# Side-chain replacements in a minibinder for UPF0235 protein IPM55_15310

The target was UPF0235 protein IPM55_15310 from Acidobacteriota.

Target sequence: MIRFTSGDGDITFSVRVQPRASRSGVAGEMDGALKVRLNSPPVDGEANDELVRLLAKIFSIPRARISLLSGQTSRSKLIRLEGVSAESFEEVINKLGVDNA

Starting minibinder: SNNNSSYQISVVALLANFLLLNIFEEMYDYMEEQGKKKRKKLKKQIKKFRKKMRKKFEKAEKEEDYKKILKEAKKFLKKIKKQ

Predicted starting complex, target first:
Amino acid sequence: MIRFTSGDGDITFSVRVQPRASRSGVAGEMDGALKVRLNSPPVDGEANDELVRLLAKIFSIPRARISLLSGQTSRSKLIRLEGVSAESFEEVINKLGVDNA
Amino acid sequence: SNNNSSYQISVVALLANFLLLNIFEEMYDYMEEQGKKKRKKLKKQIKKFRKKMRKKFEKAEKEEDYKKILKEAKKFLKKIKKQ
């Protein structure tokens, strides 16, 4: 299950990056983190930009509302989504089917 | 309940989980720097340790519990780097 916290209209959660994939996309769950495939190497500014673009698409929000709080050079990254309710976050994650897909 | 692919937790638990993930990454990075024989040994040790820490994390309820888990993981990391 994807672990998250909600406060003041924002969501914080962890992402685990699987780098150097042939295409980007959601790859499931790992230790409470959302697992994603990225084309870029994991420790590169291009990877962080790719991740933000992917999350903007998944949550249907502008890139400006997505912050990388920590893990700029790590495969594990801490993400903030501005203006996303807990209910909205849960609904999106459920549609992704990360537990068994 | 069982229809949820996500689980709301406290800020403390979220940060602790994130820090624990980073410590495990460091263990695996160290393992990959080693020769074939040592790498096999470390993979087995880290796998067992990770399973133990995940069980403790699931039982954790307060900040003290998370601090103990993180301290134990950091201590294990130092241990494998010395052997």

All structures and outcomes described here were computed, and no affinity was measured.

## V11R + N17Q

With V11R + N17Q, the modelled complex seemed more tightly bound. Both positions lay in the binder's first helix. R11 rested against target T5, as valine had. N17 had hydrogen-bonded to target R3 and the D31 backbone, whereas the longer Q17 leaned on R3 and bonded to the backbones of both D31 and G32. That reach may have helped, though neither replacement was tested alone. This mutant became the running best.

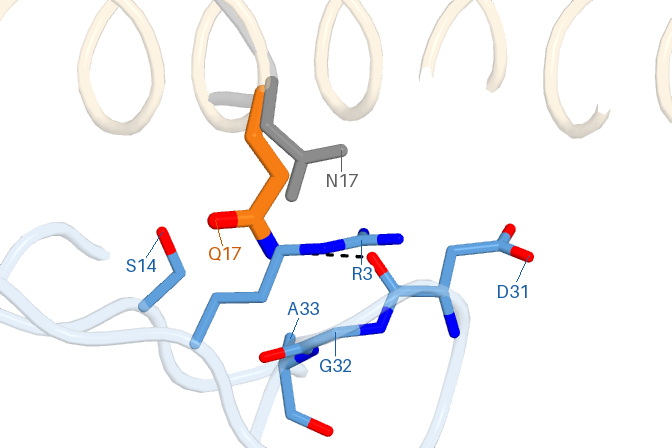
N17Q beside target R3, D31 and G32, with the old side chain gray, the new one orange and target residues blue. The close-ups each come from a single predicted structure, whose polar contacts are dashed; some don't hold up in repeat predictions, and the text doesn't count them.

## Q8Y + I9H

When Q8Y + I9H was applied, contact with the target was expected to weaken greatly. Q8, in the binder's strand, had touched target F4, while I9, in the following loop, had lain against R3 and paired with the F4 backbone. Neither new residue held a stable contact, and binder S5 lost its links to target I2, I93 and N94. The rings may have unsettled the strand pairing. The mutant was discarded.

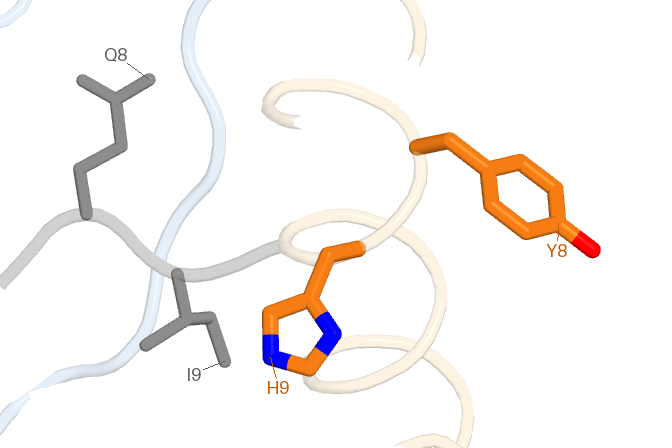
Q8Y + I9H, with the old binder laid onto the new pose and no target residue near enough to draw.

## N22Q + F57H

As a result of N22Q + F57H, predicted affinity increased. The replaced residues did little to explain it. Q22 gave up asparagine's hydrogen bond to target S74, and H57, in the second helix, only grazed target R3, where phenylalanine had rested. The gain may have been indirect, since binder E58 formed a salt bridge with R3 and binder Q17 bonded to target S14. Both replacements were carried forward.

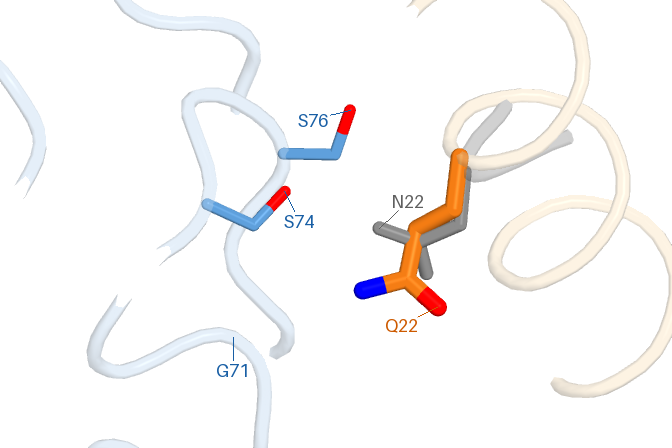
N22Q near target G71, S74 and S76.

## I9V + E25K

Against the running best, I9V + E25K was predicted to make a far poorer binder. The mutant could not be placed reliably, so its contacts were unknown. Valine shortened the side chain that had met target R3. Lysine reversed the charge of a first-helix glutamate that had bonded to target S74 and formed a salt bridge with R75, making repulsion a plausible cause. Neither was kept.

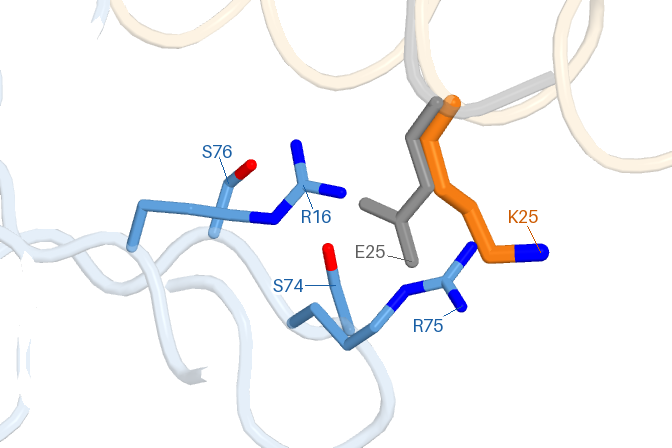
E25K laid onto the earlier design's pose, near target R16, S74, R75 and S76.

## S10A + M27A

With S10A + M27A, the complex seemed about as tightly bound in the model. Loop position 10 only brushed target T5 before and after, and helix position 27 had no lasting target contact in either form. Binder S5 lost its links to target I2, I93 and N94 without an evident penalty, suggesting that they were dispensable. The running best stayed unchanged.

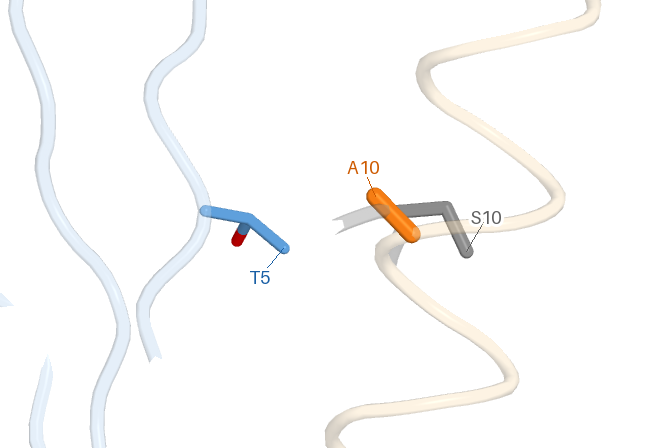
S10A next to target T5.

## F18M + L21E

When F18M + L21E was applied, predicted binding weakened sharply. In the first helix, F18 had covered target S70, S76, K77 and L78, but methionine reached only the serines. E21 put a negative charge beside target D31, where leucine had made neutral contact. Lost coverage and repulsion could both have contributed, and the mutant was dropped.

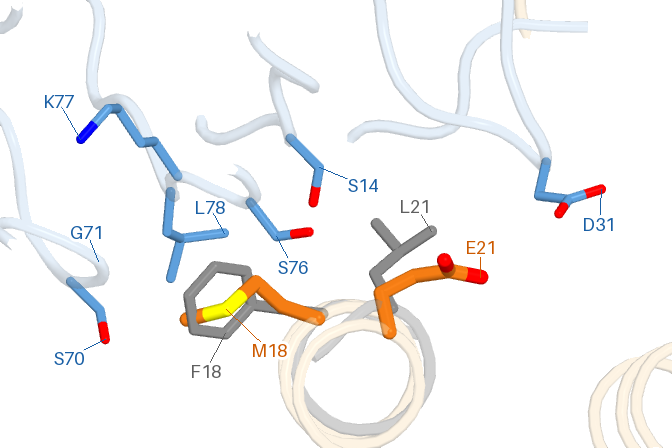
F18M + L21E among target D31, S70, S76, K77 and L78.

## Q17L + L21H

As a result of Q17L + L21H, computed affinity decreased. L17 lay against target R3 but could not make glutamine's hydrogen bonds to S14 and the backbones of D31 and G32. H21 kept contact with target D31 and added a bond to its backbone, which apparently did not compensate. The running best was retained.

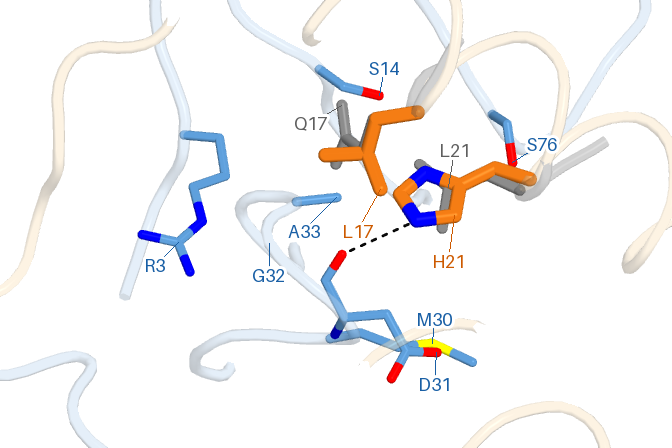
Q17L + L21H near target R3, S14, D31 and G32.

## F18Y + L21F

Compared with the running best, F18Y + L21F was predicted to bind less well. Tyrosine's hydroxyl bonded to target S70 and the G71 backbone, while F21 spread across target S14, D31, A33 and S76. Meanwhile, binder Q17 lost its bond to target S14 and binder E25 its bond to S74. The extra bulk may have displaced useful neighbors, and the pair was set aside.

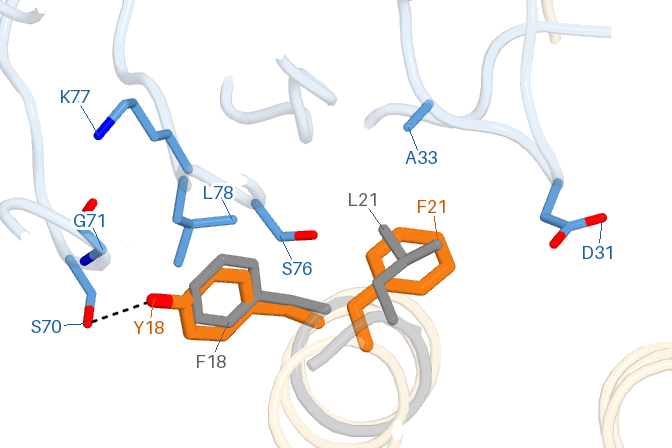
F18Y + L21F among target D31, A33, S70, G71 and S76.

## Y7Q + Y28E

With Y7Q + Y28E, the predicted complex seemed more tightly bound. In the binder's strand, Q7 preserved the backbone pairing with target I2 and F4 and also touched M1. In the first helix, Y28 had made no stable target contact, but E28 formed a salt bridge with target R16. That charge pairing was an attractive explanation, although it was not isolated. This mutant became the running best.

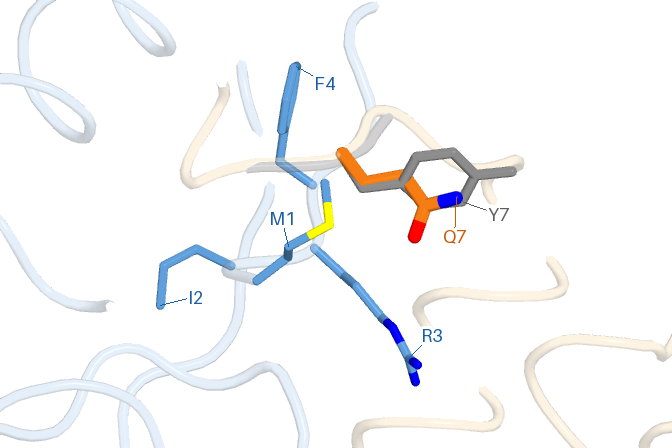
Y7Q alongside target M1, I2, R3 and F4.

## F18M + L21Q

When F18M + L21Q was applied, contact with the target was expected to weaken. This time M18 reached the same target residues as phenylalanine, and Q21, like leucine, made only glancing contact. Binder Q17 lost its bond to the target D31 backbone, and binder E25 a bond to S76. A flexible methionine may have supported the helix less well than a ring, but the blame could not be divided. The mutant was not kept.

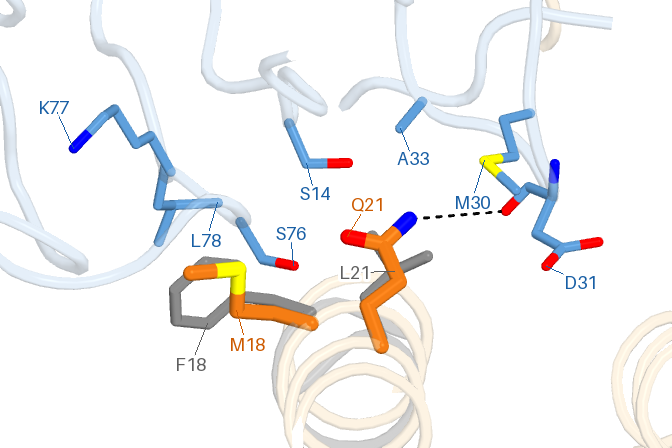
F18M + L21Q near target D31, S76, K77 and L78.

## Q22V + E25D

As a result of Q22V + E25D, predicted affinity roughly held. V22 remained at the fringe, near target S74 and S76. The shorter D25 exchanged the salt bridge with target R75 for one with R16 and still bonded to S76. With arginines on hand for either acid, charge seemed to matter more than length. The running best stood.

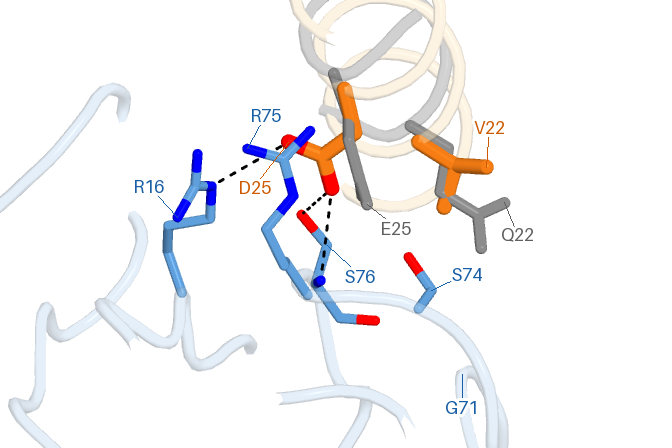
Q22V + E25D near target R16, S74, R75 and S76.

## Q8M + L14I

Against the running best, Q8M + L14I was predicted to leave binding essentially unchanged. M8 lay against target F4, as glutamine had. In the first helix, L14 had met target T5, T12, F13 and L78, whereas I14 shifted toward R3 and F4 while retaining T5 and F13. This patch apparently accepted either hydrophobic shape. Neither replacement was adopted.

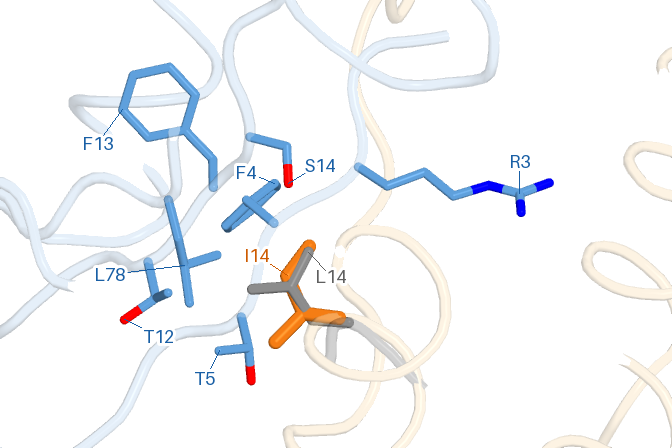
L14I among target R3, F4, T5, T12, F13 and L78.

## F18Y + L21M

With F18Y + L21M, the modelled complex seemed about as tightly bound. Y18 kept phenylalanine's contacts and bonded to target S70 and the G71 backbone. M21 settled against target S14, R16, A33 and S76, but binder Q17 lost its bonds to S14 and D31. Tyrosine's tolerance here cast suspicion on F21 in the earlier F18Y + L21F mutant, although the backgrounds differed. The running best remained.

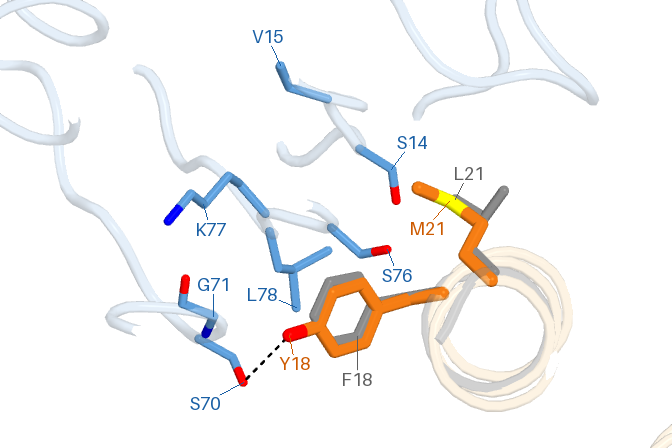
F18Y + L21M near target S14, S70, G71, S76 and L78.

## Q17Y + E25M

When Q17Y + E25M was applied, binding was predicted to weaken greatly. Y17 still bonded to the target D31 backbone, but no longer to S14 or G32. M25 lay against target R16, R75 and S76 without glutamate's salt bridge or hydrogen bonds. Filling this polar, positively charged site with a nonpolar chain was probably costly. The mutant was discarded.

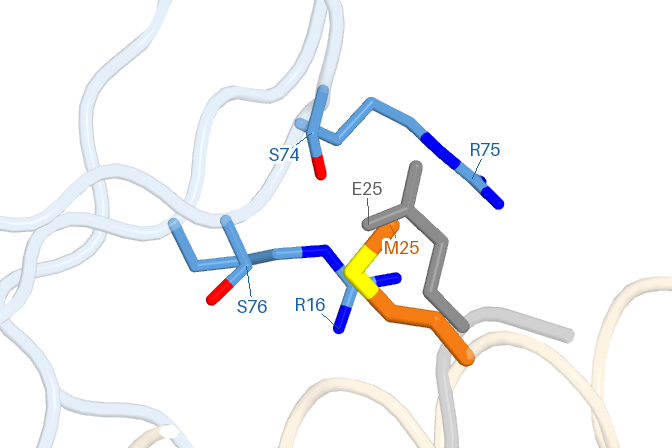
E25M beside target R16, S74, R75 and S76.

## L21G + R54I

As a result of L21G + R54I, computed affinity stayed about level. Glycine removed a side chain that had only skimmed the target. In the second helix, I54 touched target D31 in place of arginine's salt bridge. Neither original side chain seemed essential, perhaps in part because binder R50 was still available to pair with D31. The pair was not carried forward.

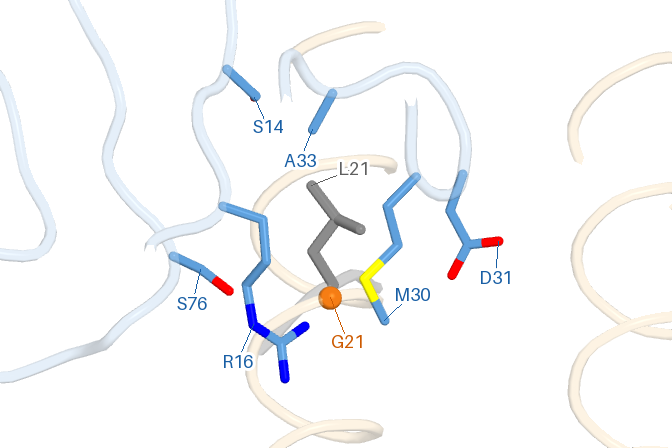
L21G near target S14, R16, D31, A33 and S76.

## E25Q + H57E

Relative to the running best, E25Q + H57E was predicted to give a poorer binder. Q25 preserved glutamate's hydrogen bonds to target S74, R75 and S76 but lost the salt bridge with R75. E57 turned histidine's hydrogen bond with target R3 into a salt bridge. The net loss again suggested that charge mattered at position 25, though E57 could have contributed. Both were dropped.

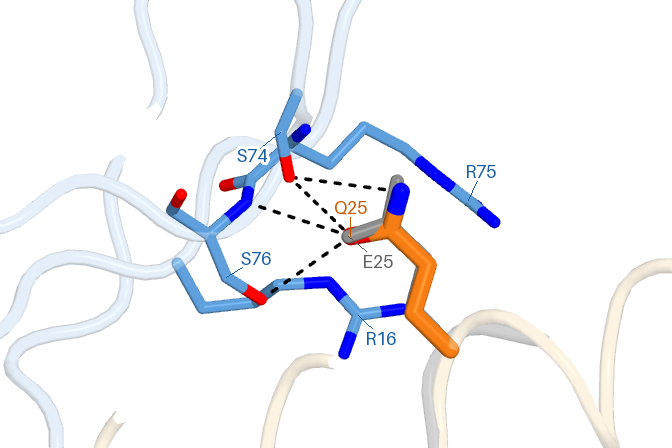
E25Q beside target R16, S74, R75 and S76.

## Q22H + F24Y

With Q22H + F24Y, the complex seemed no more or less tightly bound in the prediction. H22 gained a hydrogen bond to target S74 and rested on S76, while Y24, also in the first helix, touched target D31 as phenylalanine had. Binder E25 lost its bond to the S76 backbone, possibly offsetting the gain. The running best was unchanged.

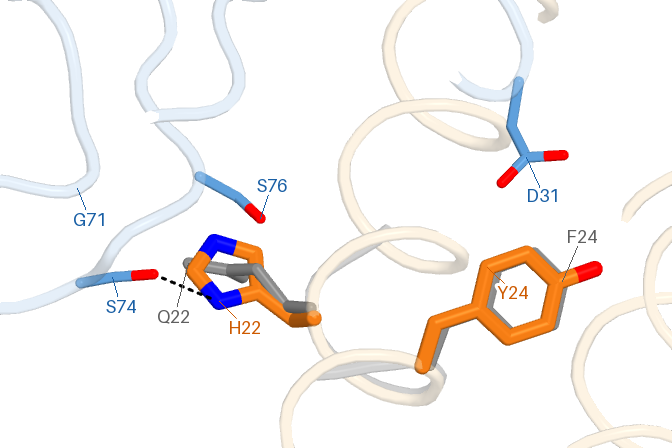
Q22H + F24Y near target D31, G71, S74 and S76.

## Q17S + Q22S

When Q17S + Q22S was applied, predicted binding persisted at about the same strength. S17 bonded to target R3 in place of glutamine's partners S14, D31 and G32, and S22 only grazed target S76. Glutamine's particular bonds at position 17 therefore seemed replaceable by another polar contact. The serines were not adopted.

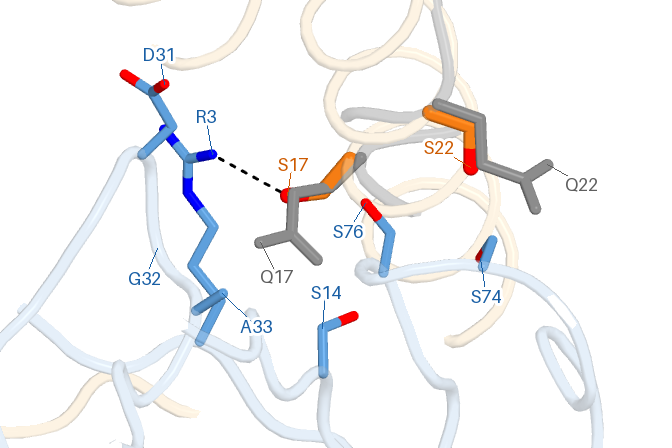
Q17S + Q22S near target R3, S14, D31, G32 and S76.

## R50L + H57N

As a result of R50L + H57N, predicted affinity decreased. In the second helix, L50 gave up arginine's salt bridge with target D31 and made no lasting contact in return. N57 still hydrogen-bonded to target R3, as histidine had. The lost charge pair was a reasonable suspect, but the earlier mutant that replaced H57 had also fared worse. The running best was retained.

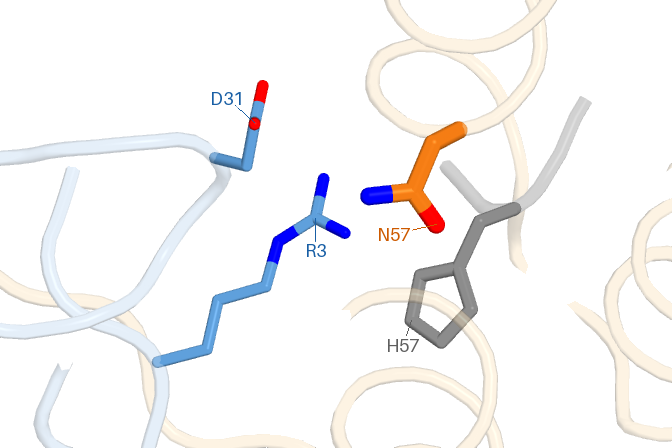
H57N near target R3 and D31.

## The final design

The best design combined Y7Q + V11R + N17Q + N22Q + Y28E + F57H. It was predicted to bind far better than the starting minibinder, with a confidently modelled interface.

Final sequence: SNNNSSQQISRVALLAQFLLLQIFEEMEDYMEEQGKKKRKKLKKQIKKFRKKMRKKHEKAEKEEDYKKILKEAKKFLKKIKKQ

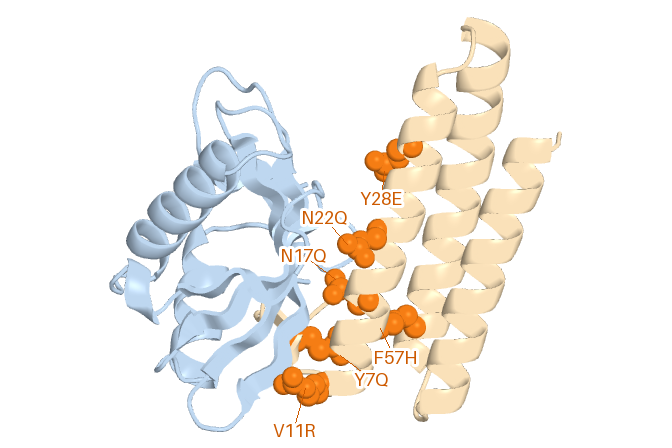
The final complex, with the target pale blue, the binder pale orange and side chains that differ from the start as orange spheres.

## What the predictions favor against this target

Because replacements came in pairs, preferences at single positions remained inferences. The clearest was an acid at binder position 25, facing target R16 and R75. Glutamate or aspartate served, whereas mutants carrying glutamine, methionine or lysine were all predicted to bind less well. Binder E28 and D29 supplied further salt bridges to those arginines.

The predictions also favored an intact binder strand paired with target I2 and F4. Position 7 worked through its backbone and position 8 accepted glutamine or methionine, but both mutants that replaced I9 fared far worse.

In the first helix, the favored pattern was leucine or isoleucine at 14, a small or medium polar residue at 17, and phenylalanine or tyrosine at 18 over target S70, S76, K77 and L78. In the second helix, the predictions supported keeping R50 opposite target D31 and H57 near R3. Binder positions 10, 22, 27 and 54 were more forgiving.

Binder position 21 accepted leucine, methionine or glycine, while rings and polar side chains there appeared only in poorer mutants. The predictions argued against an acid at 21 beside target D31, leucine or tyrosine at 17, methionine at 18, and above all the loss of the negative charge at 25.